Substitutions in a nanobody directed at a zeta toxin domain-containing protein

The target is a zeta toxin domain-containing protein, possibly a single domain of it, with the sequence: MPKCWIIAGPNGAGKTTFALEYLANVVGCTHFINADLIAAGLSPLAPEQELITAGKLLLKEVENCIHKKKDFAVETTLAGKNYLKLIKRLKAQNWDVDLIYLALPSVELSKERVTERVKHGGHNIPVTALERRFGKSLKNLFEEYSKRVDNCVCFINHLNSPEIVFEKNIAGMIVANQYYYDLLKKKADK

The starting binder is a nanobody, numbered sequentially along its chain: QVQLVESGGGSVQAGGSLRLSCAASGKSLKNYSVGWFRQAPGKEREGVAALNGFTGATYYADSVKGRFTVSLDNAKNTVYLQMNSLKPEDTALYYCAATPKLSLRLLLPEIYDYWGQGTQVTVSA

Modelled complex:
């Protein structure tokens, strides 16, 4: 059964680091598709000028993986609903779809981590985009995406060691950390 | 491919201790989840203890909680099961297992992709 991973969470949550550590080194999936990285490859000094082209290239590579039944992963903030149609299509074609959500307890931590990334030569994200995406991403997780994927695992990644908050699949939901589950639910309602 | 080889089994009297080892080769168990399972004659294989290698969280069957401790030594690529206060009902063939899957359901054998051949533990009254 071909497999798709959706690696999701706010900017600064460690999505790319998680993808390298887990997808490549543990499960052996190297088809990791990230529109921001595509844009940076097209125009390293001004990647924001290539976001539309990068999005089209992302969709083309996703189509290629689906056609070849090749395992792949996508990285997203989950702030939009554009992957809901992809999930429905993949499941209709007997793909297994896993959502891994890397949460932060606040938008302030997201801003702090993006600021630190820029100090070390990393890519910057506008503060207004960080604020807009944070709550919307969590709302989409709880209300839409966690209900439609085959497996959903949510981590809280604010310390040196990530912690599972909940797992949801067809067997039901298990909440491993009620404090952070409730905190994230409150942030999603804003 | 991960290969798992258990060792440390044997016979002990009730109340005794044993430490099982599971050496992994072929790939590092860093960020893998690992588990210990047991099967007594005529019974189904049951989960005993597990460790999520990504988070470090541990899980135990109620029947062994407080008596058994699971651990992973990344440097030696070895999983351990420390078994204390052993009882005759702990007598079984013990298996080590590993999976790259991210799950809280780590005492279910269906989650695991790689299995050892087992090591016998016998606890006499």
């Amino acid at each position: 059964m071909p497999k798709c991973w959706i690696i999701a969470g706010p900017n600064g949550a460690g999505k790319t680091t998680f993808a390298l550590e887990y997808l490549a080194n543990v499960v052996g999936c190297t088809h990791f598709i990230n529109a921001d990285l595509i844009a940076a490859g097209l125009s390293p000094l001004a990647p924001e000028q290539e976001l539309i082209t990068a999005g089209k290239l992302l969709l083309k590579e996703v189509e290629n993986c689906i056609h070849k039944k090749k395992d792949f992963a996508v990285e997203t903030t989950l702030a939009g609903k554009n992957y809901l149609k992809l999930i429905k299509r993949l499941k209709a074609q007997n793909w297994d779809v896993d959502l891994i959500y890397l949460a932060l307890p606040s938008v302030e931590l997201s801003k702090e981590r993006v600021t630190e990334r820029v100090k070390h030569g990393g890519h910057n994200i506008p503060v207004t985009a960080l604020e807009r995406r944070f709550g919307k991403s969590l709302k989409n997780l709880f209300e839409e995406y966690s209900k439609r994927v085959d497996n959903c695992v949510c981590f809280i990644n604010h310390l040196n060691s990530p912690e599972i908050v909940f797992e949801k699949n067809i067997a039901g939901m298990i909440v491993a950390n009620q404090y952070y589950y409730d905190l994230l639910k409150k942030k999603a309602d804003k | 491919q991960v290969q798992l080889v258990e060792s440390g089994g044997g016979s002990v009297q009730a109340g005794g201790s044993l430490r099982l080892s599971c050496a992994a080769s072929g790939k590092s168990l860093k960020n893998y989840s690992v588990g210990w399972f047991r099967q007594a004659p005529g019974k189904e294989r049951e989960g005993v203890a597990a460790l999520n290698g990504f988070t470090g969280a541990t899980y135990y069957a109620d029947s062994v909680k407080g008596r058994f401790t699971v651990s992973l030594d990344n440097a030696k690529n070895t999983v351990y099961l420390q078994m204390n206060s052993l009882k005759p009902e702990d007598t079984a063939l013990y298996y080590c297992a590993a999976t790259p899957k991210l799950s809280l359901r780590l005492l279910l054998p269906e989650i695991y992709d790689y299995w050892g051949q087992g090591t016998q533990v016998t606890v006499s009254a």

All structures and effects on binding described here are computed predictions, presumably reasonable ones, and none has been measured.

The first mutant carries p.Thr55Ala in CDR2, and its predicted affinity is lower than that of the starting design. Binder Thr55 lies against target Phe155 and Ile164 and forms a backbone hydrogen bond to Ser161. Alanine retains only the Ile164 contact, and this looser fit probably accounts for the decline. The substitution is not kept.

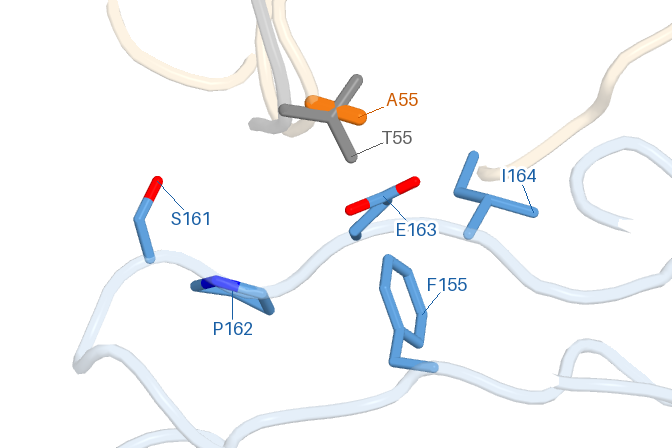
The p.Thr55Ala site, with the old side chain in gray, the new one in orange, and target residues including Phe155, Ser161 and Ile164 in blue. Here and below, any dashes link polar atoms that lie close in one sampled model; the text follows the consensus of the predictions, so the two can differ.

The double substitution p.Tyr32Leu/p.Leu102Trp is predicted to weaken binding greatly. In the starting design, binder Tyr32 rests on target Val26 and hydrogen bonds to its backbone, while binder Leu102, in CDR3, sits among target Phe18, Tyr22, Ile100 and Phe155. The mutant cannot be placed reliably on the target. Tryptophan may be too bulky for this hydrophobic site, but either change could be responsible.

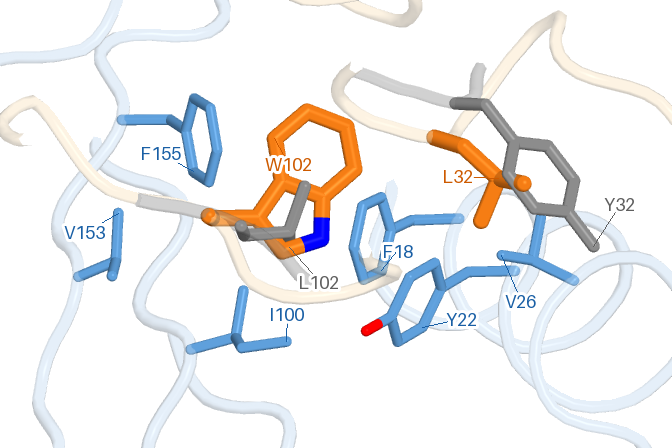
Substitutions p.Tyr32Leu/p.Leu102Trp beside target Phe18, Tyr22, Val26 and Phe155.

With p.Phe54Tyr/p.Thr55Ser, predicted binding is reduced. Binder Tyr54 preserves the ring's contacts with target Phe18, Phe155 and Pro162 and also reaches the target's own Leu102. Ser55, lacking threonine's methyl group, only grazes the surface. Elsewhere, binder Asn31 loses its hydrogen bond to target Glu21, and binder Leu102 leaves target Ile100. These losses apparently outweigh the added contact.

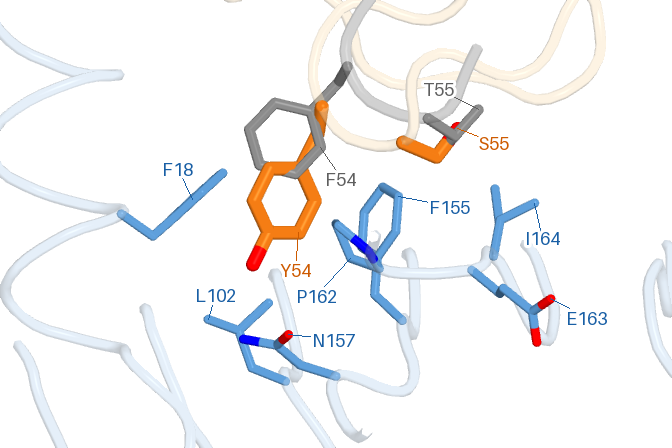
Substitutions p.Phe54Tyr/p.Thr55Ser with target Phe18, Leu102, Phe155 and Pro162.

The mutant p.Asn31Leu/p.Thr55Ala has higher predicted affinity and becomes the best design so far. Binder Leu31, in CDR1, gives up the hydrogen bond to target Glu21 and instead lies against Glu21, Tyr22 and Val26, while Ala55 contacts target Phe155 and Glu163. Binder Lys30 and Phe54 gain packing against target Glu21 and Leu102, respectively. Because p.Thr55Ala alone is unfavorable, the gain probably depends on leucine, whose nonpolar side chain suits this helical surface.

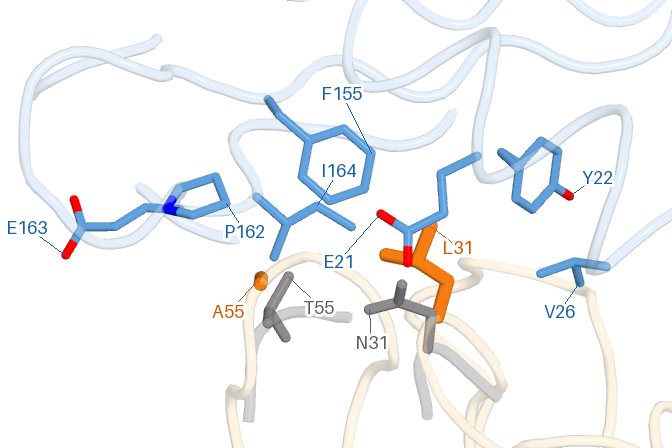
Substitutions p.Asn31Leu/p.Thr55Ala with target Glu21, Tyr22, Val26, Phe155 and Glu163.

Adding p.Tyr59Met in CDR2 is predicted to stabilize the complex, and the substitution is carried forward. Binder Tyr59 only brushes target Ile164, and methionine makes no persistent contact with the target, so the contacts do not explain the improvement.

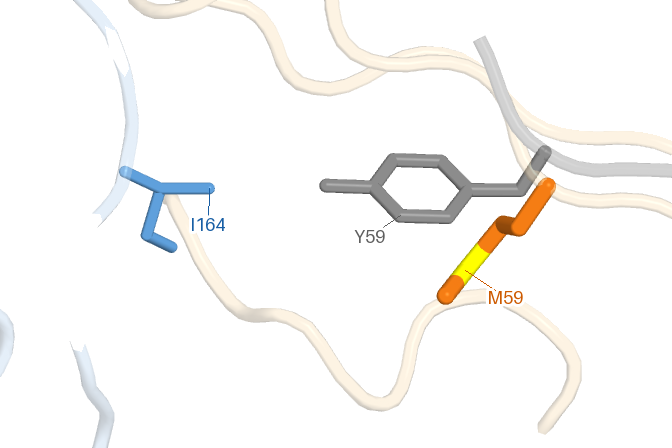
The p.Tyr59Met site and target Ile164.

With p.Lys30His, predicted binding is essentially unchanged, and lysine is retained. Binder Lys30, in CDR1, lies against target Glu21 and forms a salt bridge with it, whereas histidine makes only glancing contact with Glu21 and Val26. The salt bridge therefore seems to contribute little, as is common for charge pairs that compete with water.

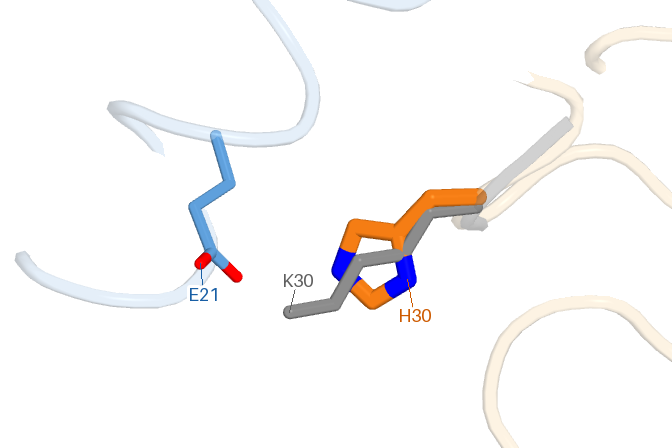
The p.Lys30His site and target Glu21.

For p.Leu31Asn/p.Tyr32Phe/p.Ala55Thr, the predicted effect is strongly negative. Binder Asn31 recovers its hydrogen bond to target Glu21 at the expense of leucine's packing against Glu21 and Tyr22. Thr55 touches target Ile164 but not Phe155 or Glu163, and Phe32 stays on target Val26 without the hydroxyl that bonded to its backbone. Reversing an earlier favorable pair plausibly explains part of the loss, but the share due to Phe32 cannot be separated.

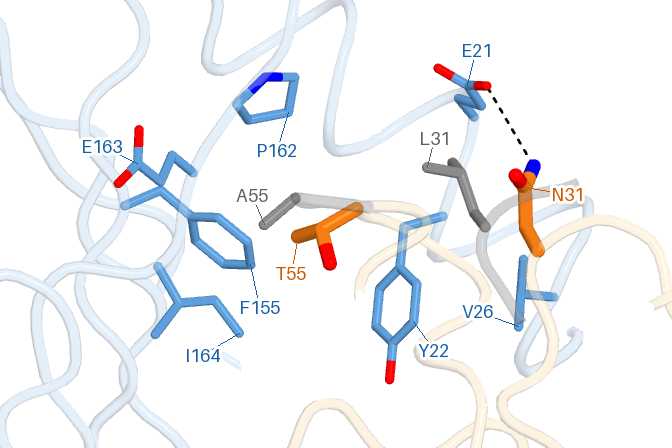
Substitutions p.Leu31Asn/p.Ala55Thr with target Glu21, Tyr22, Phe155 and Ile164.

Three substitutions in CDR3, p.Pro100Val/p.Leu104Arg/p.Arg105Asn, give a much lower predicted affinity. In the best design so far, binder Pro100 makes a backbone hydrogen bond to target Tyr22, and Leu104 nestles against target Ile164, Ile174 and Ala176. Binder Arg105 forms a salt bridge with target Glu167, bonds to the backbone of Gly172 and rests on Ile174. No dependable arrangement emerges for the mutant. Placing a charge on a nonpolar patch while removing the neighboring salt bridge could be costly, though the three effects are confounded.

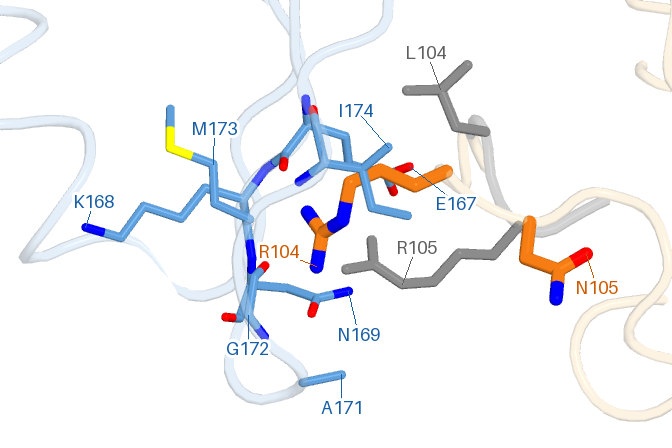
Substitutions p.Leu104Arg/p.Arg105Asn, superimposed on the earlier design's pose, with target Glu167, Gly172 and Ile174.

The pair p.Phe54Lys/p.Ala55Thr is predicted to destabilize the complex severely. Binder Phe54 occupies a nonpolar patch formed by target Phe18, Leu102, Phe155 and Pro162. Lysine abandons it and merely skims target Glu21, Thr55 has no lasting contact, and the nanobody shifts, taking Leu31 off target Glu21 and Tyr22. The cost of burying a charge is a likely cause, although lysine is not tested alone.

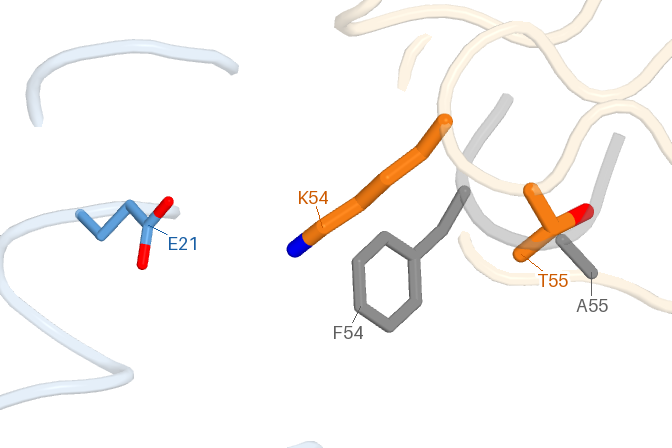
Substitutions p.Phe54Lys/p.Ala55Thr near target Glu21, with the old binder superimposed on the new pose.

In the mutant p.Leu31His/p.Leu102Tyr, predicted binding is sharply reduced. Binder His31 touches target Glu21 and hydrogen bonds to it but lacks leucine's contact with Tyr22, and binder Lys30 no longer lies against Glu21. Binder Tyr102 meets the same target residues as the leucine it replaces, namely Phe18, Tyr22 and Phe155. The visible losses thus cluster around position 31, which suggests, without proving it, that a polar side chain fits poorly there.

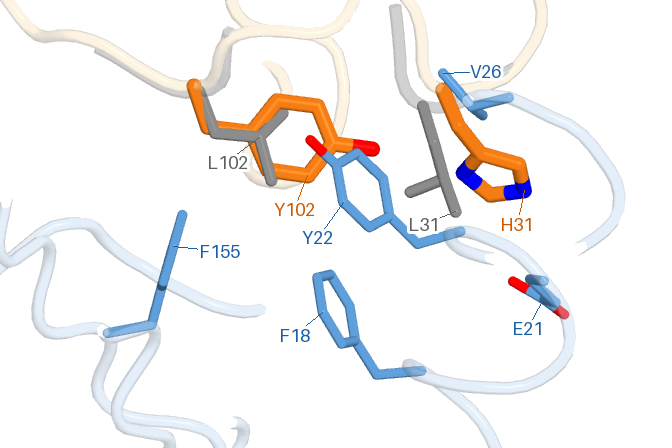
Substitutions p.Leu31His/p.Leu102Tyr with target Phe18, Glu21, Tyr22 and Phe155.

The single substitution p.Leu102Arg has a large negative predicted effect. Binder Leu102 is surrounded by the aromatic rings of target Phe18, Tyr22 and Phe155, and with arginine in its place the position of the nanobody becomes uncertain. Here the loss belongs to one change. Arginine would presumably have to shed its water to enter this site, and none of those rings offers an opposite charge in return.

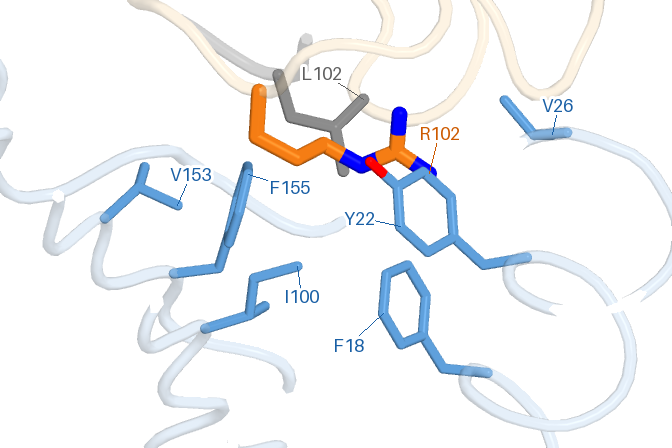
Substitution p.Leu102Arg, overlaid on the earlier design's pose, among target Phe18, Tyr22, Ile100, Val153 and Phe155.

The combination p.Tyr32Phe/p.Asn52Leu/p.Leu102Tyr is predicted to strengthen binding, and all three substitutions enter the best design so far. Binder Tyr102 keeps the contacts with target Phe18, Tyr22 and Phe155 and now extends to Ile100 and Val153. In CDR2, Leu52 settles on target Ile164, which asparagine scarcely reached, while Ala55 leaves that residue. Phe32 remains on target Val26 without its hydrogen bond, but binder Lys27 bonds to the Val26 backbone and Leu31 regains contact with Val26. Fuller nonpolar packing is a reasonable explanation. Phe32 and Tyr102 each also occur in an unfavorable mutant, however, and Leu52 is not tested alone, so the gain can be assigned only to the set.

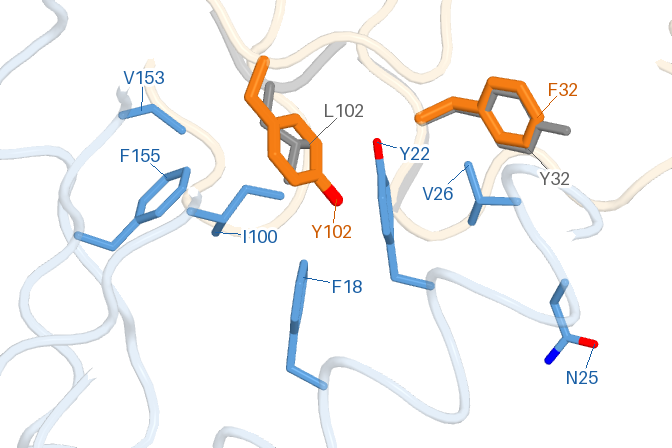
Substitutions p.Tyr32Phe/p.Leu102Tyr with target Phe18, Tyr22, Val26, Ile100, Val153 and Phe155.

On this background, p.Leu104Asn makes predicted affinity far lower. Binder Leu104 covers target Ile164, Ile174 and Ala176, and its backbone hydrogen bonds to Glu167. The mutant yields no trustworthy model of the complex. Since asparagine is close to leucine in size but polar, the result suggests that hydrophobic contact here helps to anchor CDR3.

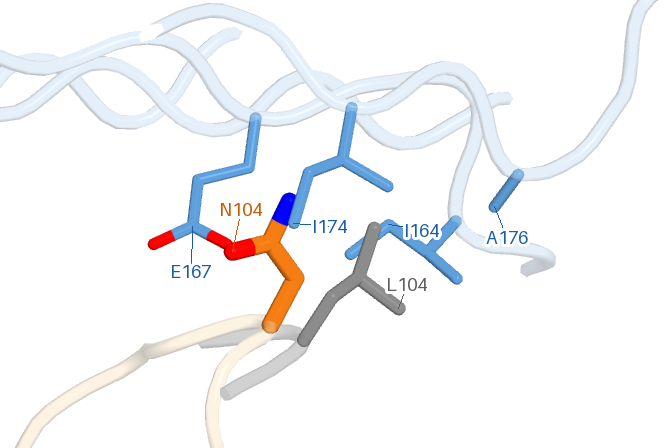
Substitution p.Leu104Asn, placed on the earlier design's pose, with target Ile164, Glu167, Ile174 and Ala176.

The mutant p.Lys30Ser/p.Tyr102Phe/p.Arg105Asn shows greatly reduced predicted binding. The nanobody adopts a different orientation, without the salt bridges from Lys30 to target Glu21 and from Arg105 to target Glu167. Ser30 only brushes target Ile174, and Asn105 finds no stable partner. Binder Phe102 stays among the three aromatic residues but exchanges target Ile100 and Val153 for Pro162. As the Lys30 salt bridge appeared dispensable earlier, the CDR3 changes are the likelier cause.

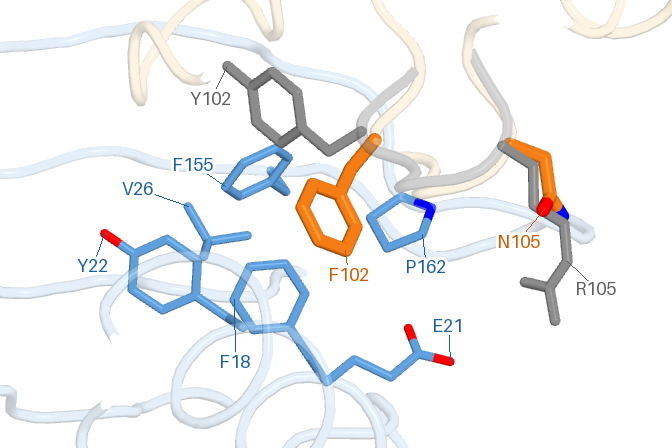
Substitutions p.Tyr102Phe/p.Arg105Asn with target Phe18, Tyr22, Phe155 and Pro162, the old binder being overlaid on the new pose.

Introducing p.Gly53Leu/p.Ala55Pro/p.Pro100Leu is predicted to destabilize the complex markedly. The binding mode again changes. Binder position 55 moves from target Phe155 and Glu163 to Tyr22 and Val26, while position 100 moves from target Tyr22 and Val27 to Glu163, Ala176 and the backbone of Ile164. Leu53 makes no sustained contact, where glycine lightly touched target Phe155. Each substitution adds or removes a glycine or proline, so altered loop conformations may underlie the rearrangement.

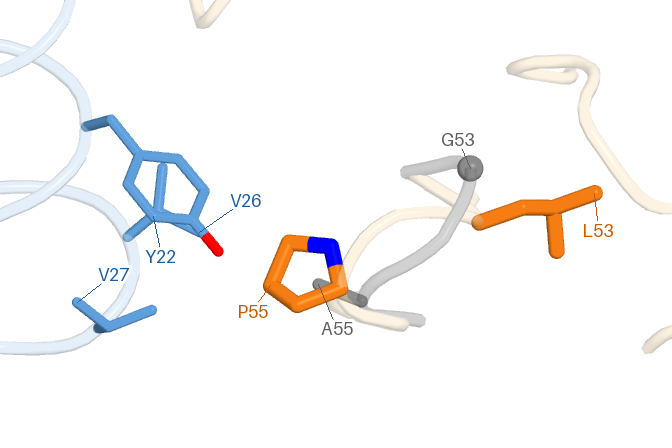
Substitutions p.Gly53Leu/p.Ala55Pro with target Tyr22, Val26 and Val27, and the old binder aligned to the new pose.

For p.Phe54Tyr/p.Pro100Asn/p.Leu104Gly, predicted affinity is much lower. The nanobody sits differently, with Tyr54 against target Val153, Phe155 and Ile164 and away from Phe18, Leu102 and Pro162. Binder Asn100 pairs its backbone with that of target Ile164, replacing proline's contacts with Tyr22 and Val27, and Gly104 makes only a backbone hydrogen bond to target Glu21. Removal of the Leu104 side chain is a plausible contributor, given the result with asparagine, but the other two changes may also matter.

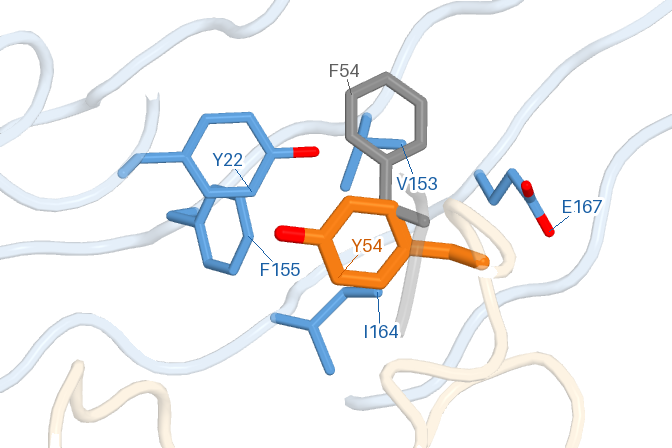
Substitution p.Phe54Tyr with target Val153, Phe155 and Ile164, and the old binder superimposed on the new pose.

The substitution p.Ala55Leu is predicted to weaken binding drastically. Binder Ala55 fits against target Phe155 and Glu163, whereas the leucine mutant cannot be positioned with any certainty. There is probably too little room for the larger side chain in this design, so added hydrophobic bulk brings no benefit, and alanine is retained.

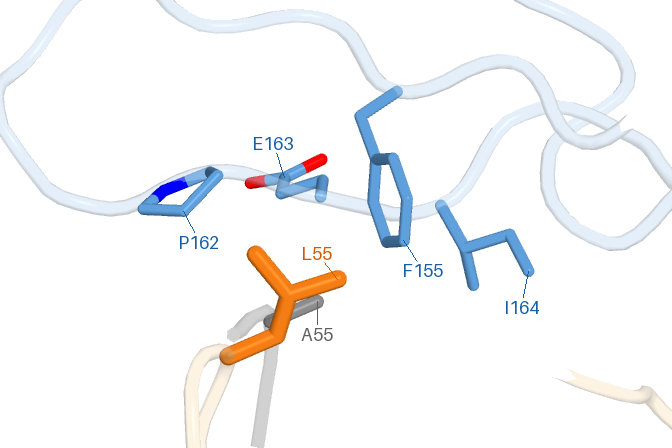
Substitution p.Ala55Leu, overlaid on the earlier design's pose, with target Phe155, Pro162, Glu163 and Ile164.

The best design overall carries p.Asn31Leu/p.Tyr32Phe/p.Asn52Leu/p.Thr55Ala/p.Tyr59Met/p.Leu102Tyr. Its predicted affinity is far higher than that of the starting nanobody, and its interface is modelled with confidence. Its sequence is: QVQLVESGGGSVQAGGSLRLSCAASGKSLKLFSVGWFRQAPGKEREGVAALLGFAGATMYADSVKGRFTVSLDNAKNTVYLQMNSLKPEDTALYYCAATPKYSLRLLLPEIYDYWGQGTQVTVSA

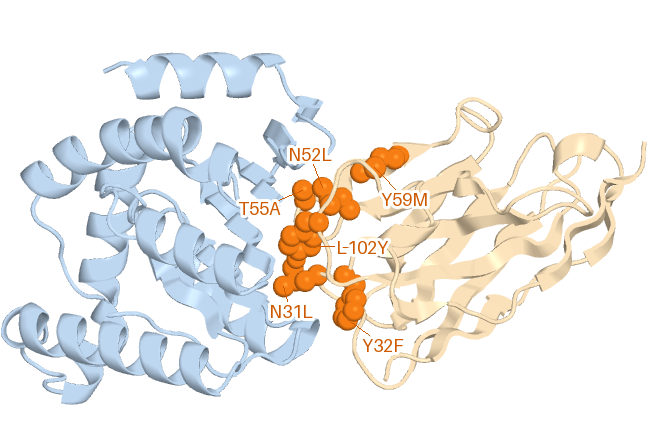
The final complex, with the target in pale blue, the binder in pale orange and the side chains that differ from the start as orange spheres.

Taken together, the predictions favor a binder that covers the nonpolar surface spanning this target's helical and strand residues. At its center, binder position 102 suits leucine or, in the final combination, tyrosine against target Phe18, Tyr22 and Phe155, with binder Phe54 alongside. Position 104 calls for a hydrophobic side chain such as leucine on target Ile164, Ile174 and Ala176, flanked by binder Ser103 and Arg105 as polar partners for target Glu167. Around these, the favored design has leucine at binder positions 31 and 52, an aromatic ring at 32, a small residue at 55 and proline at 100, while position 30 tolerates histidine in place of lysine. The predictions argue most directly against arginine at 102, asparagine at 104 and leucine at 55. On the weaker evidence of combined substitutions, they also discourage a charge at 54 or 104, a polar replacement for Leu31, the loss of Arg105, and changes to the glycine and prolines that shape the contacting loops.